Side-chain replacements in a nanobody directed at an actinomycete response regulator

The target was a two-component system response regulator from Actinomycetes, possibly a single domain of that protein. Its site consisted mainly of helices, bordered by loops and a strand, and mixed charged with nonpolar side chains. No binder was made or tested; all structures and outcomes were computed.

Target sequence: MEAVSRRAAARATPPPTVVEIGDVRIDIQARQVHAGDELIPLTSKEFDVLAVLAVRHGAAVSRQQLMDEVWGDAYLAISRSLDVHVAQLRAKLRRPGLLTTIRNFGYRLGG

Starting nanobody (VHH) sequence: DVQLQASGGGSVQAGGSLRLSCVASQNISIFDSLGWYRQVPGSQRERVALIVLGFILYAGSVEGRFTISRDNAKNSIYLQMNNLKPEDSAVYYCRAAGSGSYWGQGTQVTVSS

Here is the predicted structure of the unmutated complex.
Amino acid sequence: MEAVSRRAAARATPPPTVVEIGDVRIDIQARQVHAGDELIPLTSKEFDVLAVLAVRHGAAVSRQQLMDEVWGDAYLAISRSLDVHVAQLRAKLRRPGLLTTIRNFGYRLGG
Amino acid sequence: DVQLQASGGGSVQAGGSLRLSCVASQNISIFDSLGWYRQVPGSQRERVALIVLGFILYAGSVEGRFTISRDNAKNSIYLQMNNLKPEDSAVYYCRAAGSGSYWGQGTQVTVSS
């Protein structure tokens, strides 16, 4: 008889909570990001943008999808707000090549 | 097309709990983004909680108080809302997205102090 042990809720794999790209570690659950050993303070919206990209790391994410998943209001798609947040992420993370602009489409984290 | 029906809203006092349900007319496993949004009249719609490709994302304002879940057998998405605050008062909408994007009609949550 196989020991179906009581790892509590252990019959289900818990959802993934961390994305790592190079030396950048994004803890979705804790809402924290480290670049190397440094904890990088982000605003709530900066973190939300990073998280939406991180769950799809390596894939291009459209501007519309980012606006929907971060702000929820596609008609307030003042693209400027998204672009400002990406610029702030680039400035704070200081990892060239980590965030890629996909011309006329959106952004990608990693890849 | 996909129909989404949200329910479970209501009025509660601050500190209380509510559980929202959203039932889809077809298999929710085909969507890569499932979640809840909320809107106060005159304001921008806010993302509250998402299940995206196995990850769970929460708005910072609800972290630790709200729990999103799904039941594929029932084609349903849930939002357990604990320790409710007046600022949680809004119309809550469920959303399912993949190749297309589909919204539920909304359910009102009112939290009084």
């Amino acid at each position: 008889m196989e020991a179906v042990s009581r790892r509590a809720a252990a019959r289900a794999t818990p959802p993934p909570t961390v994305v790592e790209i190079g030396d950048v570690r994004i803890d979705i659950q804790a809402r924290q990001v480290h670049a190397g050993d440094e904890l990088i303070p982000l605003t709530s919206k900066e973190f939300d943008v990073l998280a939406v990209l991180a769950v799809r790391h390596g894939a291009a994410v459209s501007r519309q999808q980012l606006m929907d998943e971060v702000w929820g209001d596609a008609y307030l798609a003042i693209s400027r707000s998204l672009d400002v947040h990406v610029a702030q992420l680039r400035a704070k993370l200081r990892r060239p090549g980590l965030l890629t602009t996909i011309r006329n489409f959106g952004y990608r984290l990693g890849g | 097309d996909v129909q989404l029906q949200a329910s479970g809203g209501g009025s509660v006092q601050a500190g209380g709990s509510l559980r929202l349900s959203c039932v889809a007319s077809q298999n929710i496993s085909i969507f890569d983004s499932l979640g809840w949004y909320r809107q106060v009249p005159g304001s921008q719609r806010e993302r509250v909680a998402l299940i995206v490709l196995g990850f769970i994302l929460y708005a910072g304002s609800v972290e630790g108080r709200f729990t999103i879940s799904r039941d594929n057998a029932k084609n349903s998405i849930y939002l357990q809302m604990n320790n409710l605050k007046p600022e949680d008062s809004a119309v809550y909408y469920c959303r399912a997205a993949g190749s297309g994007s589909y919204w539920g009609q909304g359910t009102q949550v009112t939290v009084s102090s």

Residues are numbered sequentially along each chain, without an antibody numbering scheme. Each variant was compared with the parent sequence, meaning the best design up to that point. Replaced residues always belong to the binder.

Trial 1. With Ile56 to Val and Leu57 to Ile in CDR2, the binder was predicted to bind about as well as the parent sequence. Position 56 gave up packing against target Pro15 and only grazed target Ile28. Position 57 kept target Ala51 but lost Ile28, suggesting that these nonpolar contacts had some latitude. Neither replacement was kept.

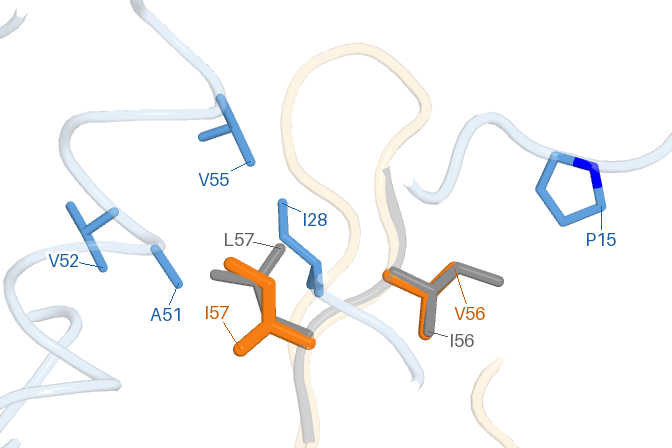
Ile56 to Val and Leu57 to Ile near target Pro15, Ile28 and Ala51, with old side chains gray, new ones orange and target residues blue. Throughout, dashed lines are the polar contacts of just the one model drawn; the text follows the consensus of the predictions, so the two can differ.

Trial 2. Relative to the parent sequence, Ser33 to Gly in CDR1 was computed to be far worse and was discarded. The serine had hydrogen-bonded to target Glu69, and the variant had no reliable pose. Glycine removes the hydroxyl and also loosens the backbone, either of which could have contributed.

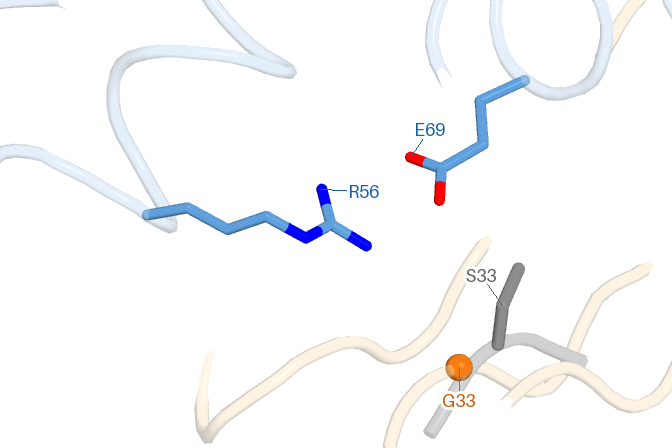
Ser33 to Gly, with target Arg56 and Glu69.

Trial 3. Against the target, the variant with Ser33 to Arg in CDR1 and Gly54 to Pro in CDR2 was predicted to perform worse and was dropped. Arg33 formed a salt bridge with target Glu69 but lay near the like-charged target Arg56. Pro54 packed against target Pro16, which glycine had only brushed. The pose shifted, and binder Arg95 lost its packing against target Asp68. Charge repulsion or a stiffer loop may have outweighed the gains.

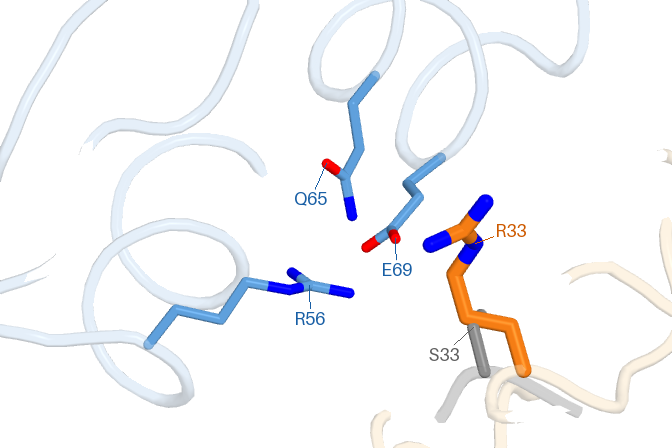
Ser33 to Arg, with target Arg56, Gln65 and Glu69.

Trial 4. With Asp32 to Glu in CDR1 and Leu53 to Ile in CDR2, the binder was predicted to bind better, and both entered the parent sequence. Asp32 had made no stable contact, whereas the longer Glu32 formed a salt bridge with target Arg56 and a hydrogen bond to target Gln65. Ile53 packed against target Val55 and Arg56, which leucine had scarcely reached. Either replacement could have driven the gain. The pose also shifted: binder Val52 moved from target Val55 to Glu69, and the hydrogen bond from binder Ser33 proved dispensable in this arrangement.

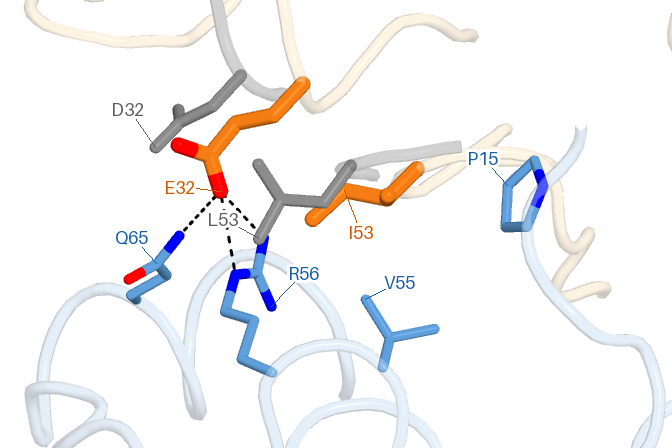
Asp32 to Glu and Leu53 to Ile, with target Val55, Arg56 and Gln65.

Trial 5. Compared with the parent sequence, Phe55 to Ala in CDR2 was modelled as better and was carried forward. The ring had packed against target Ile28, Ala51 and Val55, while alanine only grazed Ile28 and Val55. Binder Glu32 also lost its hydrogen bond to target Gln65. These losses did not explain the improvement, although the rigid ring may have fitted awkwardly.

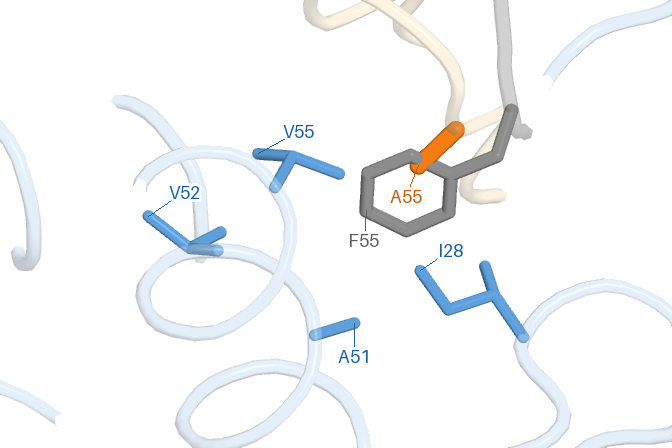
Phe55 to Ala, with target Ile28, Ala51 and Val55.

Trial 6. The variant with Ala55 to Leu in CDR2 was predicted to perform on par with the parent sequence, so alanine stayed. Leucine packed against target Ile28, Ala51, Val52 and Val55, where alanine had made little contact. The patch apparently accommodated an aliphatic side chain without rewarding the extra packing.

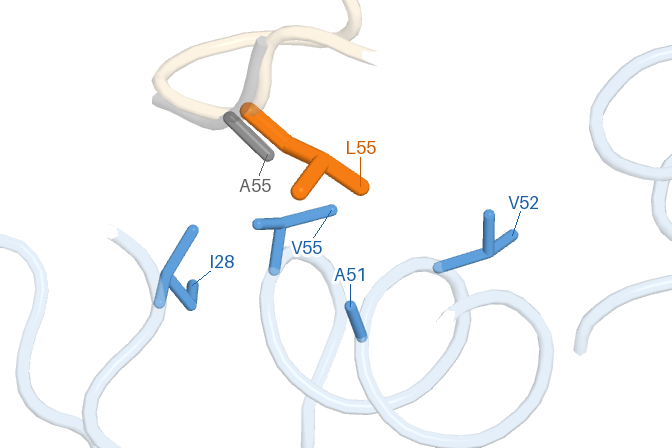
Ala55 to Leu, with target Ile28, Ala51, Val52 and Val55.

Trial 7. With Leu50 to Pro in CDR2, the binder was expected to bind far worse, and leucine was retained. Leu50 had packed against target Glu69, and no dependable pose emerged with proline. Proline has less reach and lacks a backbone amide hydrogen, so it may have disturbed both the contact and the local fold.

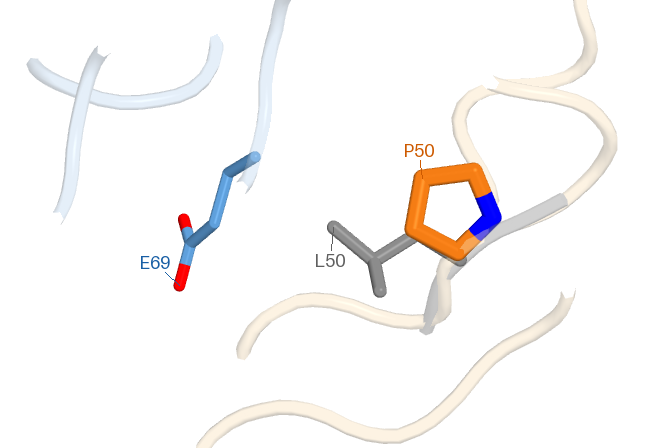
Leu50 to Pro, with target Glu69.

Trial 8. Relative to the parent sequence, Glu32 to Gly in CDR1 with Gly54 to Thr in CDR2 was computed to be far worse and was set aside. The variant could not be placed with confidence. Glycine at 32 removed the acid that had paired with target Arg56, while threonine added bulk where Gly54 had skimmed target Pro15, Pro16 and Val55. The two effects were not separated.

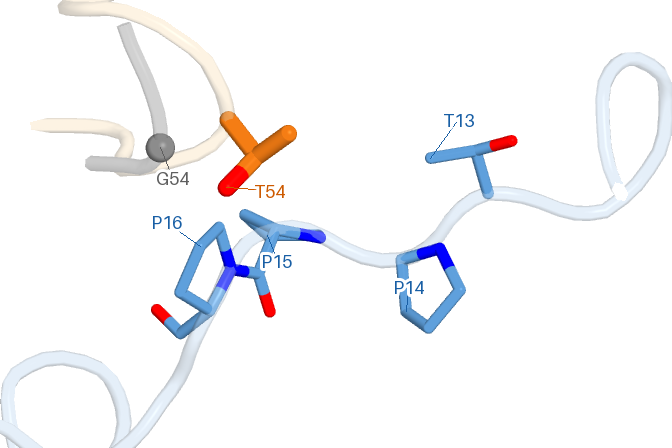
Gly54 to Thr laid onto the parent pose, with target Thr13, Pro14, Pro15 and Pro16.

Trial 9. Against the target, the variant with Glu32 to Trp in CDR1 was predicted to perform far worse and was not kept. It had no reliable pose. A large neutral ring cannot reproduce the salt bridge to target Arg56, which suggested that bulk was no substitute for negative charge.

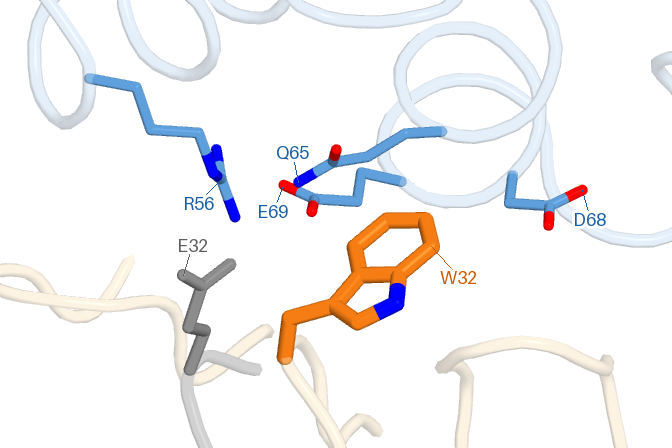
Glu32 to Trp, with target Arg56, Gln65, Asp68 and Glu69.

Trial 10. With Val52 to Gly and Leu57 to Ile in CDR2, the binder was predicted to bind far worse, and both were discarded. Its pose was uncertain. Binder Val52 had packed against target Glu69, whereas Leu57 had made only glancing contacts, including target Asp48 and Ala51. Since Ile57 had been tolerated in trial 1, glycine was the likelier cause, though it was not tested alone.

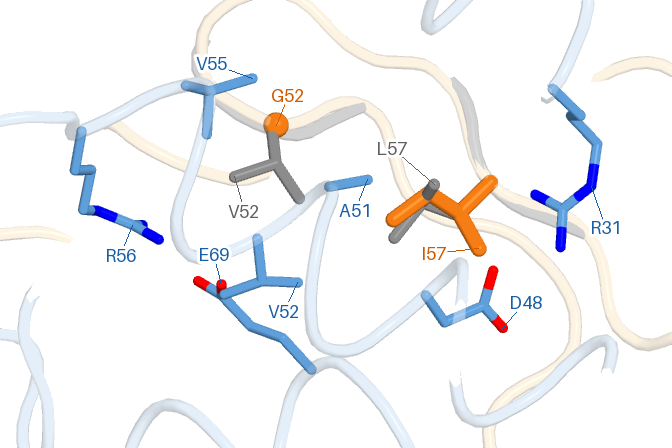
Val52 to Gly and Leu57 to Ile laid onto the parent pose, with target Asp48, Ala51 and Glu69.

Trial 11. Compared with the parent sequence, Val52 to Asp in CDR2 was modelled as far worse and was dropped. No trustworthy pose was obtained. The replacement put a carboxylate where valine had rested against target Glu69, probably adding repulsion to the cost of burying a charge.

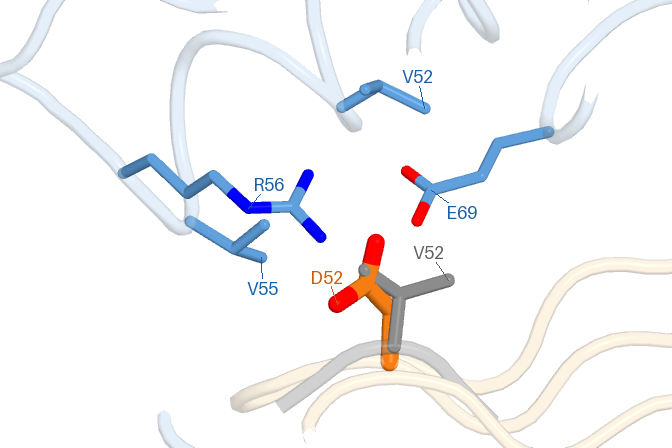
Binder Val52 to Asp laid onto the parent pose, with target Val55, Arg56 and Glu69.

Trial 12. The variant with Ile53 to Gln and Ala55 to Asn in CDR2 was predicted to perform far worse than the parent sequence, which stood. Its placement was unresolved. Ile53 had packed against target Val55 and Arg56, and Ala55 had lain beside target Ile28 and Val55. Polar amides may have suited this largely nonpolar surface poorly, but neither could be singled out.

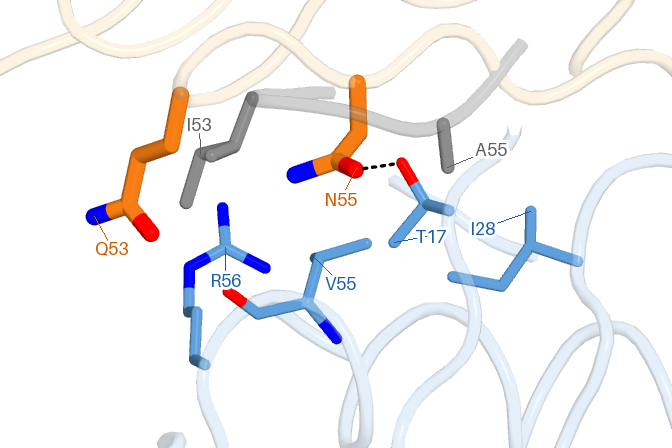
Ile53 to Gln and Ala55 to Asn, with target Ile28, Val55 and Arg56.

Trial 13. With Val52 to Arg in CDR2, the binder was expected to bind far worse, and valine was retained. Although arginine could in principle pair with target Glu69, no credible pose replaced the valine packing. Together with the aspartate result, this implied a need for a compact nonpolar side chain rather than a charge of either sign.

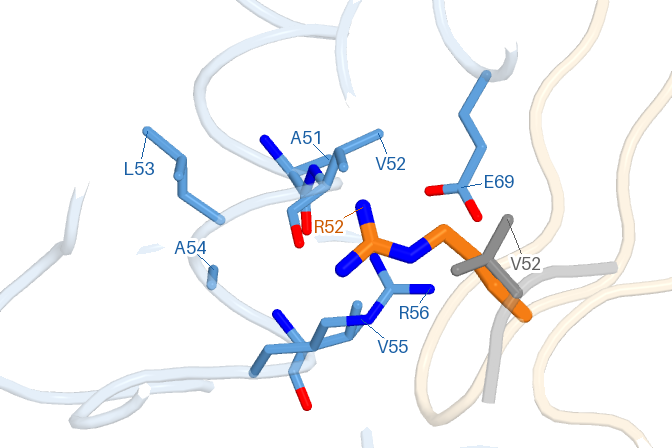
Binder Val52 to Arg laid onto the parent pose, with target Val52, Val55, Arg56 and Glu69.

Trial 14. Relative to the parent sequence, Arg95 to Lys in CDR3 was computed to be better and was adopted. Lysine kept the salt bridge to target Asp68 but not the arginine's packing against it. Binder framework residue Tyr37 gained both packing and a further hydrogen bond with Asp68. The slimmer cation may have made room for the tyrosine.

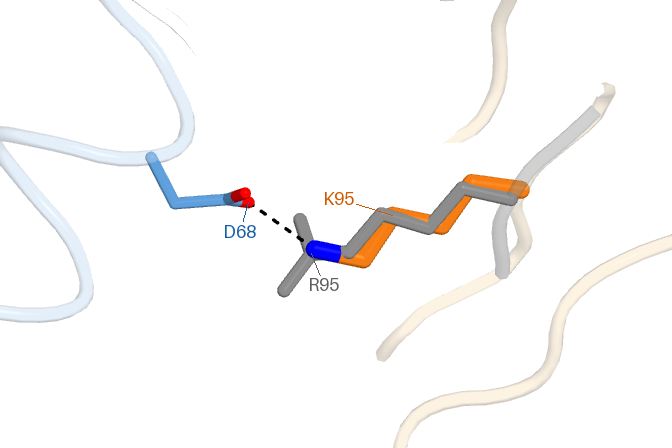
Arg95 to Lys, with target Asp68.

Trial 15. Against the target, the variant with Glu32 to Lys in CDR1 was predicted to perform far worse and was discarded. It yielded no dependable pose. A positive charge replaced the salt-bridge partner of target Arg56 and would probably repel it, consistent with a preference for an acid here.

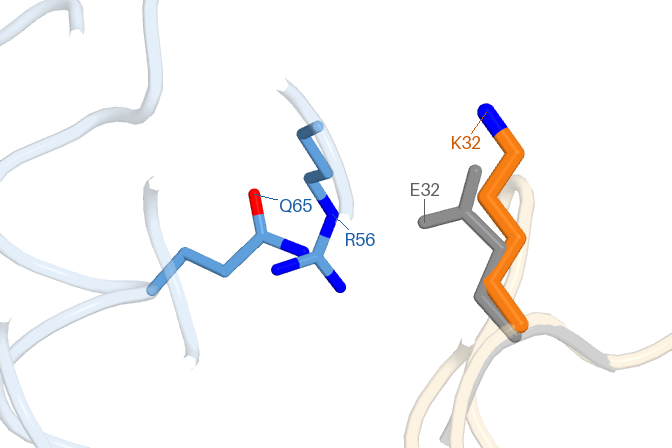
Glu32 to Lys laid onto the parent pose, with target Arg56 and Gln65.

Trial 16. With Leu50 to Ile in CDR2, the binder was predicted to bind worse, so leucine stayed. Isoleucine still packed against target Glu69, and binder Ala55 gained packing against target Ile28. However, binder Val52 lost its packing against Glu69, and binder Tyr37 lost its hydrogen bond to the target Asp68 backbone. Branching nearer the backbone may have unsettled these neighbors.

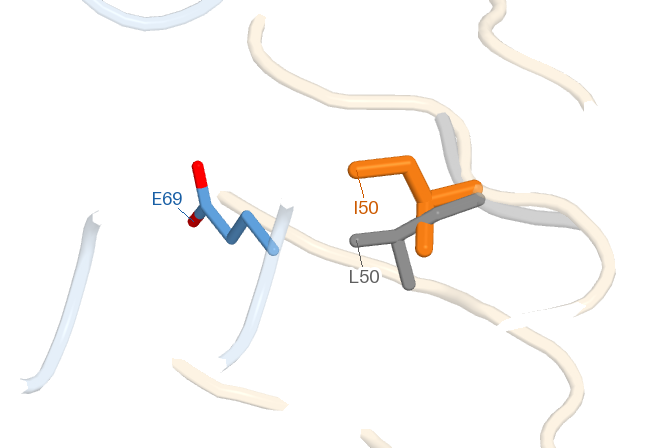
Leu50 to Ile, with target Glu69.

Trial 17. Compared with the parent sequence, Leu50 to Lys in CDR2 was modelled as far worse and was not kept. The variant had no reliable pose, despite offering an opposite charge to target Glu69. The packing at this position apparently depended on leucine's shape and nonpolar character.

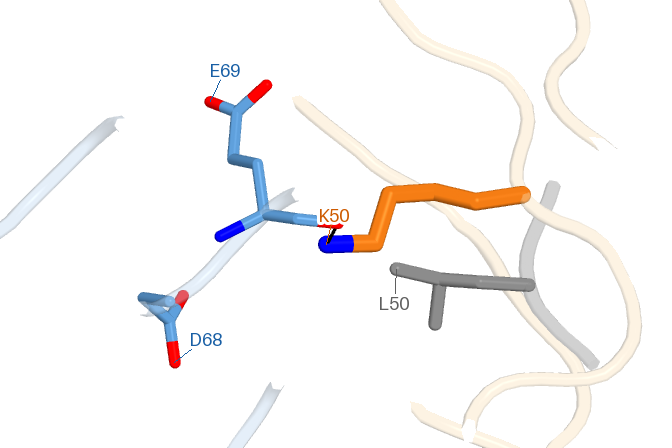
Leu50 to Lys, with target Asp68 and Glu69.

The best design came from trial 14 and carried Asp32 to Glu, Leu53 to Ile, Phe55 to Ala and Arg95 to Lys. It was predicted to bind far better than the starting design, with a confidently modelled interface.

Final sequence: DVQLQASGGGSVQAGGSLRLSCVASQNISIFESLGWYRQVPGSQRERVALIVIGAILYAGSVEGRFTISRDNAKNSIYLQMNNLKPEDSAVYYCKAAGSGSYWGQGTQVTVSS

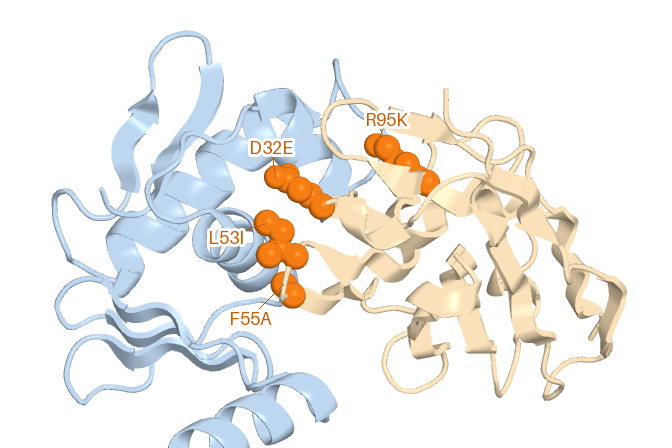
The final complex, with the target pale blue, the binder pale orange and side chains that differ from the start as orange spheres.

The predictions favored two charge pairs: binder Glu32 with target Arg56, and binder Lys95 with target Asp68. They also favored aliphatic packing from CDR2, with Leu50 and Val52 against target Glu69 and Ile53 against target Val55 and Arg56. Binder position 55 did equally well with alanine or leucine, and less well with phenylalanine.

The unchanged framework completed the modelled interface. Binder Tyr37 engaged target Asp68 and Gly72, while binder Gln44 and Arg45 met the target loop at Asp73. Binder Arg47 paired with target Asp48 and hydrogen-bonded to the target backbone from Glu69 to Trp71, despite lying near the like-charged target Lys45.

The predictions disfavored losing the acid at binder position 32, glycine at 33, proline, isoleucine or lysine at 50, and either charge at 52. Paired replacements also cast doubt on glycine at 52 and polar amides at 53 and 55. Beside target Glu69, they favored well-fitted nonpolar side chains over an added positive charge.